Researcher: How does an antibody grip a surface where acidic side chains, which favor water, lie among tyrosines and aliphatic groups, which favor burial? That is the problem at this site on a DUF2283 domain-containing protein.

The target sequence is: MKLEYDKSVDAAYIYLKYPLSDGEVKRSVECKKDIIFDFDDHGKLIGVEILNAKKVLGRKVIAESQTV

The starting antibody Fv is: VH: QVQLVQSGAEVKKPGASVKVSCKASGYTGVRLVFSWVRQAPGQGIEWMGWINEVSGYTNYAQKVQGRVTMTTDRSTSTAYMDLRSLRSDDTAVYYCARHSRLTIFVDNDDDDRDVWGQGTTVTVSS VL: DVVMTQSPLSLPVTLGQPASISCRSSQSVLHSKGYNFLNWFQQRPGQSPRRLIYKASNRDSGVPDRFSGSGSGTDFTLKISRVEAEDVGFYYCMQERTATYTFGGGTKVEIK

This is the structural model for those sequences.
């Protein structure tokens, strides 16, 4: 499991599988305003994107991420 | 199959407001945003802002910050751009575009298709 | 805001000859994962813009292979290997690395 943070857009990603191959995300489900679940073509959850990440996750969690 | 159809041309006086609509048909997907740009006569393209269709988060260009409001209505698949306190230099063709928000986390070529509305002419004159 | 500077502003070209358009950004649009968030758009006279190139070098679906993009960081080039009559119009670079998107000033391509 890996947590990355993109400072330029204030978004974070939780990789349940790392690394992701190009085109591996086949279906995405948006839940609440800030959360997107990404699935492969077998229905497995492979990642989670979090928007507005400073607010949603808090600064302590972001500090533990790999900034990209 | 996706089309964006914008509302018709508008003529306004300085100080008025204009609200341009952009209706998407054949609309599907996630991570989608509507962007609004404008182009004054004989000028280049100026980005005005985008709105995330699901979250409602917006980001506006500094030049129009405070005068613009972008909204969406998911039940009708329509995006709106409301520009207030119009000036003569707001005279332009306004375009909406729907596109997938790019992210460094996920590289999925299927979500990169770029779709534009036909444009809406807004003329601001006294 | 990231300032995008294009050159030349006007580019008259003979049919069948190559064309090259330069774009420079005031800050790097390269991400640490190797993606350049630099797009190229075409706008034919009287039409809406159309994206040609995304991520600096990837052609959109349906874009002829005579169009190619190259560059990284702050310096980018759009090339048309053999200009055709339908290529007349304006070309814009645009960055989306930041939440505030910005366009270059445009380059007019015309047949001389």
């Amino acid at each position: 499991m890996k947590l990355e943070y993109d400072k330029s857009v204030d978004a974070a990603y939780i990789y349940l599988k790392y690394p992701l191959s190009d085109g591996e995300v086949k279906r995405s489900v948006e839940c609440k305003k800030d959360i997107i679940f990404d699935f492969d073509d077998h229905g497995k959850l492979i990642g989670v994107e979090i928007l507005n990440a400073k607010k949603v996750l808090g600064r302590k969690v972001i500090a533990e991420s790999q900034t990209v | 199959q996706v089309q964006l159809v914008q509302s018709g041309a508008e003529v306004k006086k300085p100080g008025a407001s204009v609200k341009v609509s952009c209706k998407a048909s054949g609309y599907t997907g996630v991570r989608l945003v509507f962007s609004w740009v404008r182009q004054a006569p004989g000028q280049g393209i100026e980005w005005m802002g985008w709105i995330n269709e699901v979250s409602g988060y917006t980001n506006y260009a500094q030049k129009v910050q405070g005068r613009v409001t972008m909204t969406t209505d998911r039940s009708t698949s329509t995006a709106y751009m409301d520009l207030r306190s119009l000036r003569s230099d707001d005279t332009a063709v306004y375009y909406c575009a729907r596109h997938s928000r790019l992210t460094i986390f996920v590289d999925n070529d299927d979500d990169d298709r770029d779709v534009w509305g036909q444009g809406t002419t807004v003329t601001v004159s006294s | 805001d990231v300032v995008m500077t294009q050159s030349p502003l006007s580019l008259p070209v003979t049919l069948g000859q190559p064309a090259s358009i330069s774009c420079r950004s005031s800050q790097s649009v390269l991400h640490s994962k190797g993606y350049n968030f630099l797009n190229w758009f075409q706008q034919r006279p009287g039409q809406s813009p159309r994206r040609l190139i995304y991520k600096a070098s990837n052609r959109d679906s349906g874009v002829p292979d005579r169009f190619s993009g190259s560059g990284s960081g702050t310096d980018f080039t759009l090339k048309i290997s053999r200009v055709e009559a339908e290529d007349v119009g304006f070309y814009y670079c645009m960055q989306e690395r930041t939440a505030t998107y910005t366009f270059g000033g445009g380059t007019k391509v015309e047949i001389k």

Modeller: Every structure and every effect on binding described here is computed, not measured. H: and L: mark the antibody's heavy and light chains, and target residues have no prefix. Numbering is sequential along each chain, not by an antibody scheme. Each trial is compared with the working design, meaning the best so far.

Researcher: Would one anticipate the L:K33M variant to bind less well than the starting design?

Modeller: Yes, weaker binding is anticipated. In CDR-L1, L:K33 forms a salt bridge with E4 and a hydrogen bond to Y15. Methionine has similar reach but no charge, and finds no lasting partner. A new hydrogen bond from L:Y35 to D22 apparently cannot make up the loss, so lysine stays.

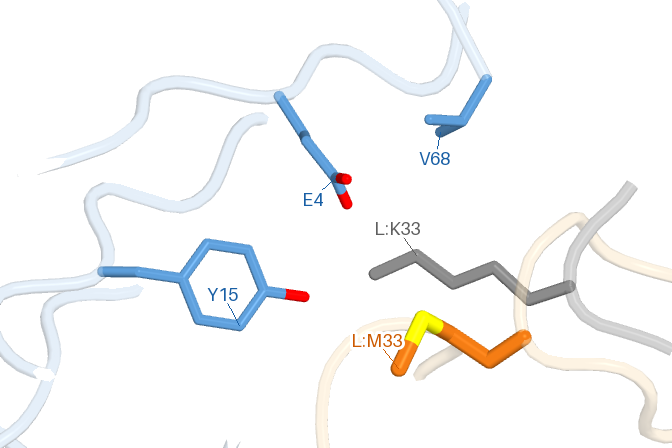
L:K33M beside E4, Y15 and V68, with the old side chain gray, the new one orange and target residues blue. Here and below, any dashes link polar atoms that lie close in one sampled model; the text goes by what most predictions agree on, which may be fewer bonds.

Researcher: Classify the effect of H:V30S with H:F105I on binding as increased, decreased or unchanged.

Modeller: Decreased, by prediction. In CDR-H3, H:F105 lies against E4, D6, A11, A12, Y13 and E49, with a backbone hydrogen bond to Y15. Isoleucine reaches only Y13 and Y15, and its neighbors H:I104 and H:V106 lose contacts too. In CDR-H1, serine keeps the valine's contact with E30 but not S28. Losing the broad ring plausibly matters, though the substitutions are not separated. Neither is kept.

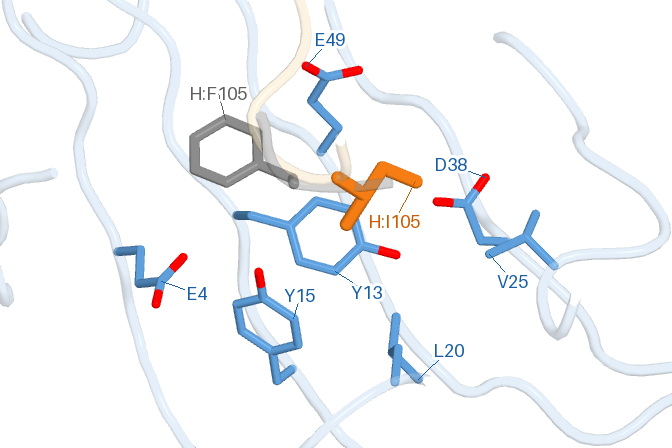
H:F105I among E4, Y13, Y15 and E49.

Researcher: Should I expect H:F105I with L:R97I to boost binding?

Modeller: No, expect a steep decline. Along with the phenylalanine ring, this removes the CDR-L3 arginine that pairs with D6 and hydrogen-bonds to S8. The variant cannot be placed reliably on the target, so its new contacts are unknown. The pair is dropped.

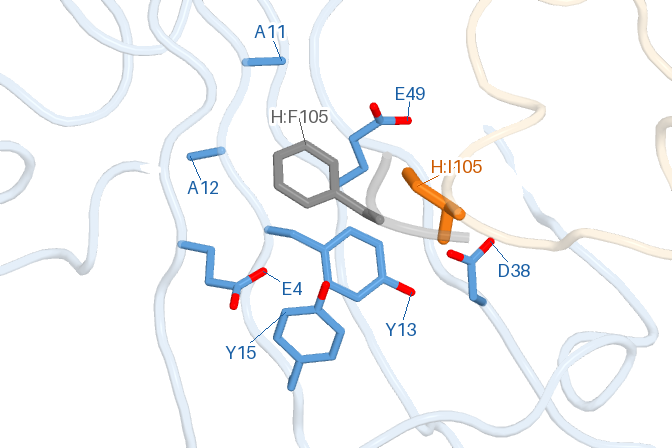
H:F105I laid onto the earlier design's pose, near A11, A12, Y13 and Y15.

Researcher: Does the variant with H:R31N and H:Y57G bind less well than the working design?

Modeller: Yes, less well in the prediction. H:R31 in CDR-H1 forms salt bridges with D38 and E49 and rests on I36, while H:Y57 in CDR-H2 hydrogen-bonds to D34 and N52. Asparagine lacks the charge and glycine has no side chain, so either could hurt, but no trustworthy pose emerges to show how. Both are discarded.

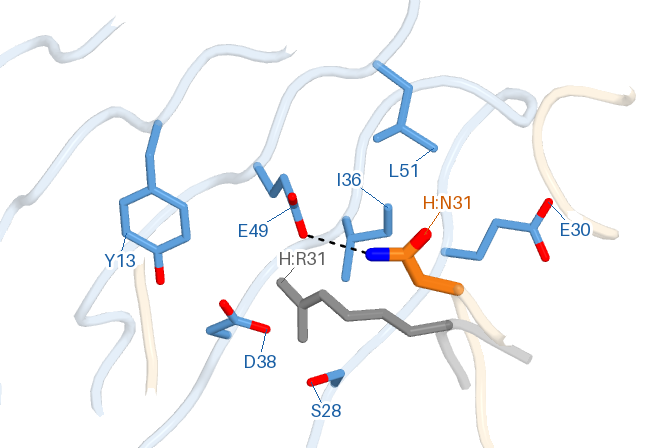
H:R31N with E30, I36, D38 and E49.

Researcher: Would one anticipate weaker binding from H:V30A with H:R31S?

Modeller: Yes, much weaker binding is anticipated. Both substitutions shorten CDR-H1 side chains, one that covers S28 and E30 and one that reaches D38 and E49. The resulting geometry is uncertain, so lost packing and charge pairing are only an inferred cause. The starting design stands.

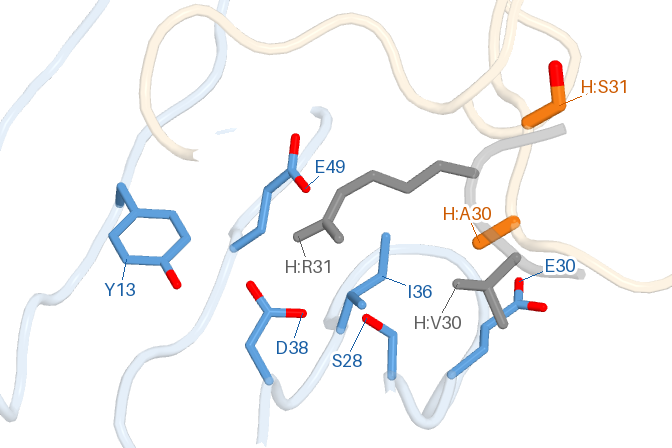
H:V30A and H:R31S near S28, E30, D38 and E49.

Researcher: How would you classify L:R97Y: binding increased, decreased or unchanged?

Modeller: Essentially unchanged, as modelled. Tyrosine gives up the arginine's links to D6 and S8 without settling on the target, and some heavy-chain contacts also slip, including the hydrogen bond from H:T103 to E49. The contacts do not explain this tolerance, but it suggests that the D6 salt bridge is dispensable. With no gain, arginine remains.

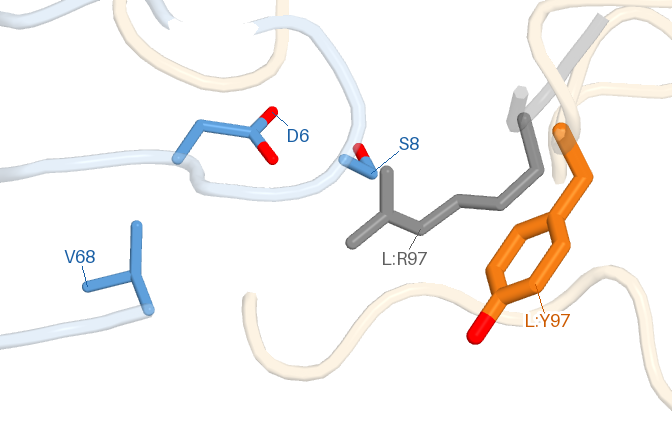
L:R97Y alongside D6, S8 and V68.

Researcher: Should I expect H:S55Q to boost binding?

Modeller: Yes, a boost is predicted. This CDR-H2 serine simply rests against the target's K33. Glutamine keeps that contact, hydrogen-bonds to the K33 backbone and extends to L51, so its greater length probably brings a polar group within bonding range. H:V30 and H:V54 also gain packing, although H:R31 and H:T103 lose hydrogen bonds to E30 and E49, respectively. H:S55Q enters the working design.

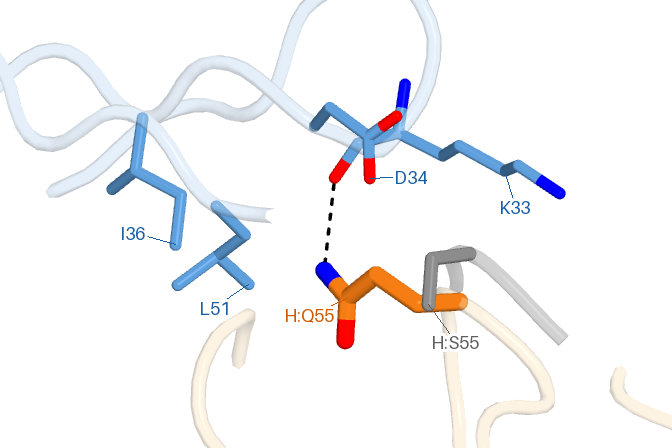
H:S55Q with the target's K33, D34, I36 and L51.

Researcher: Does combining H:Y57F with H:R101K make it bind less well?

Modeller: Yes, it is computed to bind less well. Without the tyrosine hydroxyl, H:F57 touches N52 but no longer hydrogen-bonds to it or to D34. In CDR-H3, H:R101 pairs with E49 and lies against L51, whereas lysine merely grazes V9. Positive charge alone seems insufficient to hold that salt bridge, though either substitution could cause the decline. Neither is retained.

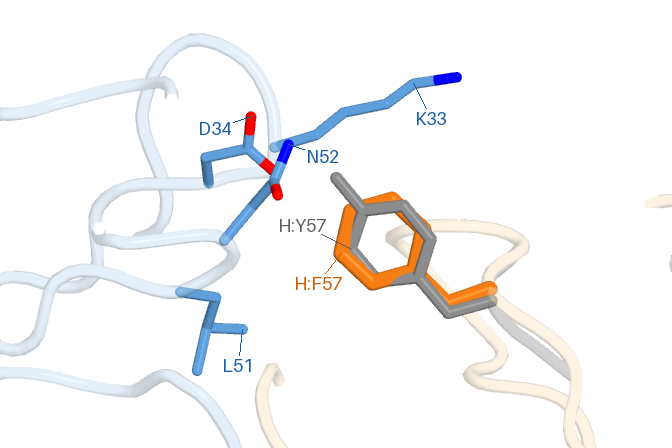
H:Y57F near D34, L51 and N52.

Researcher: Would one anticipate L:K33R to weaken binding?

Modeller: No, comparable binding is anticipated. Arginine preserves the E4 salt bridge while shedding the lysine's contacts with Y15 and V68. Set beside the methionine result, this suggests that a positive charge facing E4 is what counts here. The working design keeps lysine.

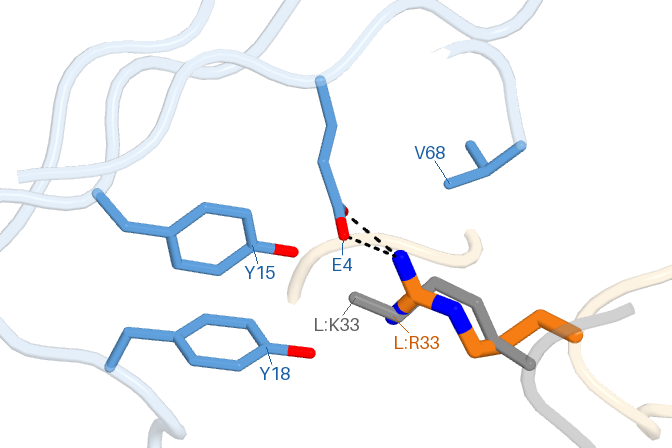
L:K33R beside E4, Y15, Y18 and V68.

Researcher: Classify the effect on binding of H:R31V together with H:N52I.

Modeller: Greatly decreased, in the prediction. Valine still meets I36 but forfeits the salt bridges to D38 and E49 and a hydrogen bond to S28. H:R101 picks up S28 and D38 while leaving L51, without rescuing the variant. Neither H:N52 nor its replacement holds a steady target contact, which points toward the lost arginine, although an indirect effect through CDR-H2 is possible. Both are rejected.

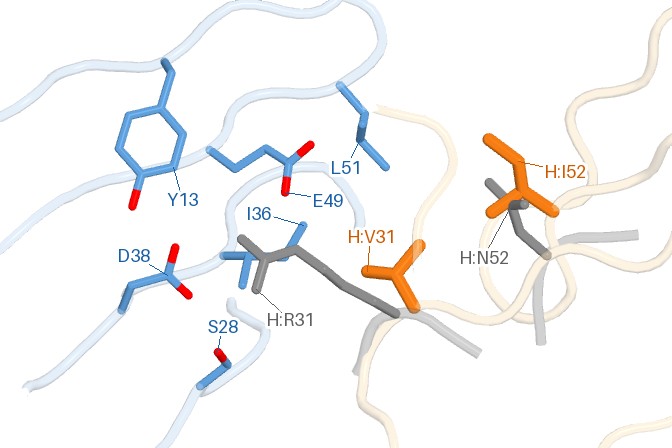
H:R31V and H:N52I with S28, I36, D38 and E49.

Researcher: Should I expect a boost from H:V30I with H:R101Y?

Modeller: No, expect a decline. Isoleucine covers the same residues as valine now does: S28, V29, E30 and I36. Tyrosine retains L51 but replaces the E49 salt bridge with a hydrogen bond. A neutral donor may serve this acidic patch less well, though the bulkier isoleucine could also contribute. The pair is set aside.

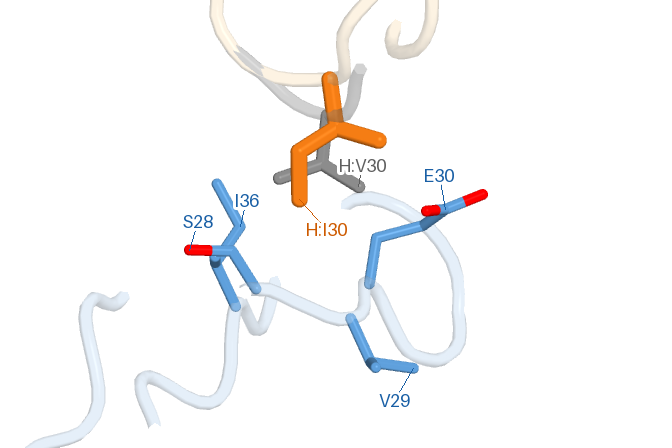
H:V30I against S28, V29, E30 and I36.

Researcher: Does the H:D107S variant bind less well than the working design?

Modeller: No, it is predicted to bind about as well. This CDR-H3 aspartate sits near the similarly charged D22. Serine removes that apparent repulsion, still touches D22 and adds a backbone-to-backbone hydrogen bond with G23. Why no benefit follows is unclear from the contacts, and aspartate stays.

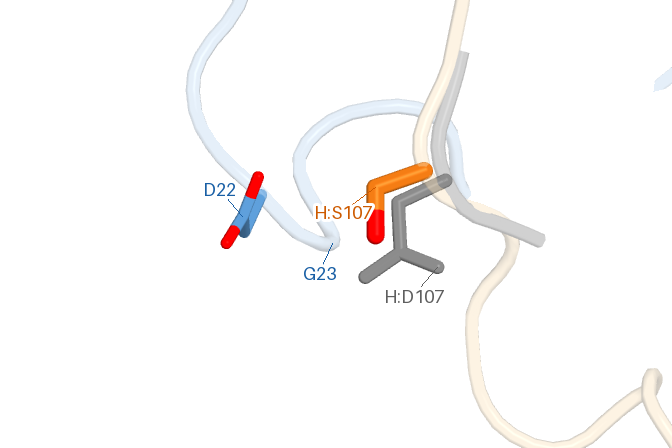
H:D107S next to D22 and G23.

Researcher: Would one anticipate the variant with H:D110H and L:Y35K to bind less well?

Modeller: No, one would anticipate better binding. H:D110 in CDR-H3 has no stable partner, whereas histidine nestles against V25 and hydrogen-bonds to its backbone. H:T103 also regains its bond to E49. In CDR-L1, L:Y35 only brushes D22, and lysine makes no persistent contact in this model. Both substitutions shift the antibody's charge in the positive direction, which may suit an acidic site. They are carried forward together.

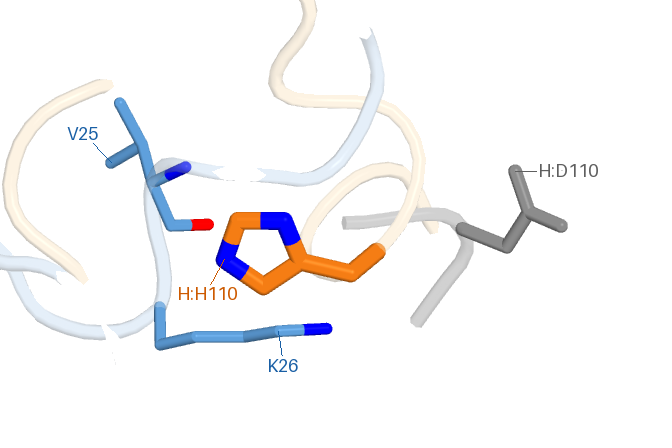
H:D110H beside V25 and K26.

Researcher: Is binding increased, decreased or unchanged by H:V106I with H:D111E?

Modeller: Increased, as computed. Both lie in CDR-H3. Isoleucine contacts Y13 and V25 just as valine does, and its extra carbon may fill that hydrophobic space more fully. The longer glutamate just reaches S28, where aspartate has no steady contact. These small differences do not establish which substitution helps, and both join the working design.

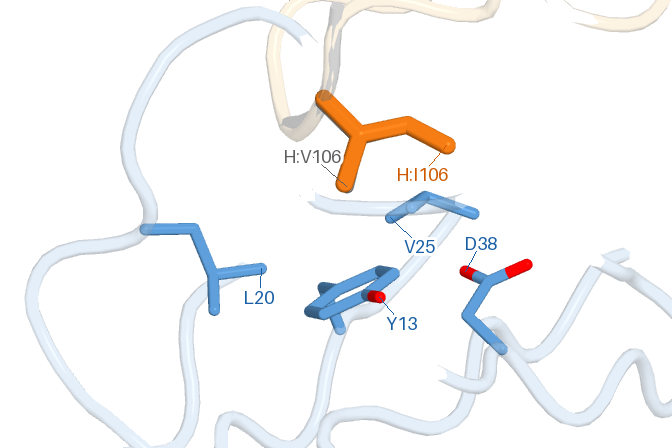
H:V106I among Y13, L20, V25 and D38.

Researcher: Should I expect H:Y57F with H:F105K to boost binding?

Modeller: No, expect a large decline. H:F57 loses the tyrosine's hold on D34. Lysine lies along Y13, Y15, L20 and V25, leaving much of the ring's footprint and forming no salt bridge despite the nearby acids. H:I104 takes over part of that surface, while H:I106 loses Y13 and V25. This fits a need for aromatic packing, although the missing hydroxyl may share the blame. Neither is adopted.

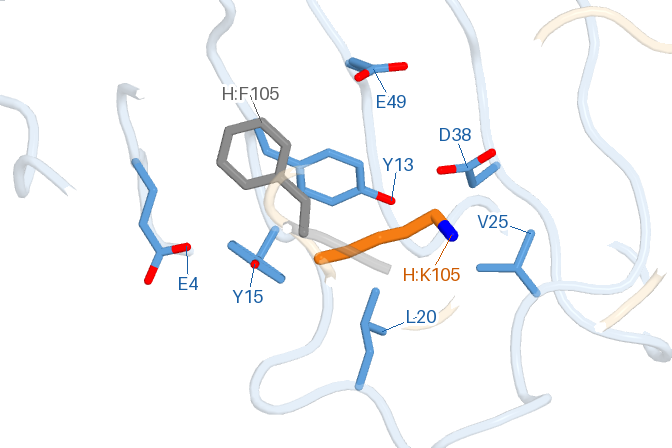
H:F105K with Y13, Y15, L20 and V25.

Researcher: Does the H:R101N variant bind less well?

Modeller: Yes, less well by prediction. Short, neutral asparagine loses both the E49 salt bridge and the packing against L51. This substitution stands alone, so it supports what the paired lysine and tyrosine trials suggest: the position seems to need arginine's combination of reach and charge. H:R101 stays.

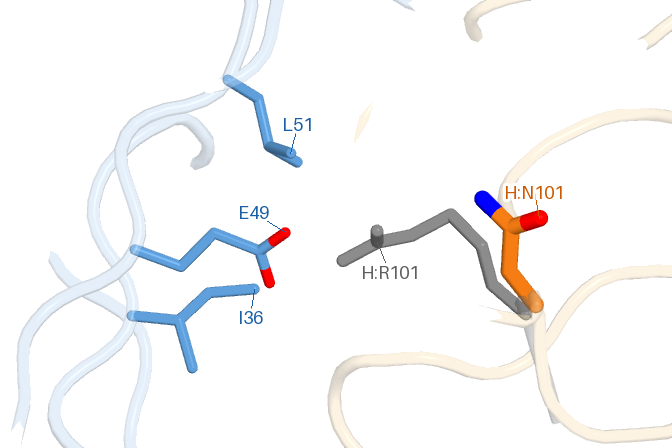
H:R101N near I36, E49 and L51.

Researcher: Would one anticipate weaker binding from H:R101Y with H:H110D?

Modeller: Yes, weaker binding is anticipated. Tyrosine again offers E49 a hydrogen bond in place of a salt bridge, and here misses L51. Restoring aspartate erases the histidine's contacts, which by now span V25, K26, R27 and S28. A salt bridge that L:K35 has formed with D22 also disappears. Both substitutions plausibly cost something, and neither is kept.

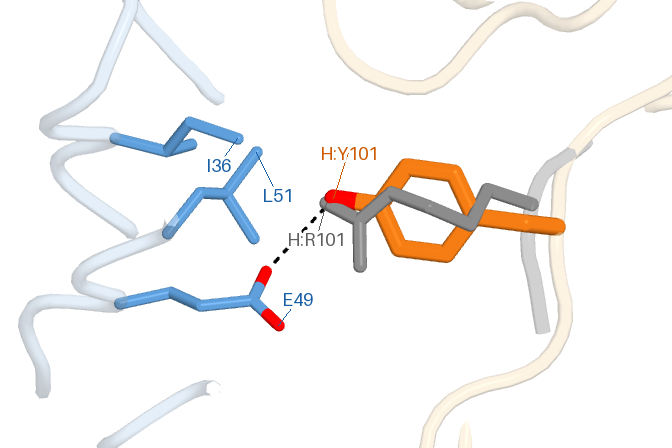
H:R101Y alongside I36, E49 and L51.

Researcher: Which design is best overall?

Modeller: The one carrying H:S55Q, H:V106I, H:D110H, H:D111E and L:Y35K. It is predicted to bind far better than the start, with a confidently modelled interface.

Its sequence is: VH: QVQLVQSGAEVKKPGASVKVSCKASGYTGVRLVFSWVRQAPGQGIEWMGWINEVQGYTNYAQKVQGRVTMTTDRSTSTAYMDLRSLRSDDTAVYYCARHSRLTIFIDNDHEDRDVWGQGTTVTVSS VL: DVVMTQSPLSLPVTLGQPASISCRSSQSVLHSKGKNFLNWFQQRPGQSPRRLIYKASNRDSGVPDRFSGSGSGTDFTLKISRVEAEDVGFYYCMQERTATYTFGGGTKVEIK

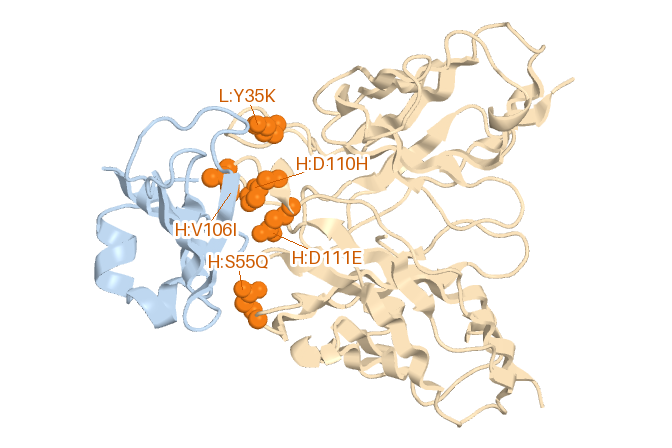
The whole final complex, with the target pale blue, the antibody pale orange and side chains that differ from the start as orange spheres.

Researcher: What does this target want from a binder?

Modeller: The predictions favor hydrophobic packing flanked by well-placed positive charges. Aromatic H:F105 covers the strand surface around Y13, with aliphatic H:I106 beside it on Y13 and V25. Arginines meet the acids, H:R31 at D38 and E49 and H:R101 at E49, while E4 accepts either L:K33 or an arginine there. Polar side chains that reach the target's backbone are also favored, as with H:Q55 and probably H:H110, and H:Y57 offers its hydroxyl to D34.

They disfavor removing those positive charges, replacing the H:F105 ring with isoleucine or lysine, and stripping the H:Y57 hydroxyl. The evidence is cleanest for L:K33, H:Q55 and H:R101, where single substitutions isolate the effect. The other preferences are inferred from paired changes.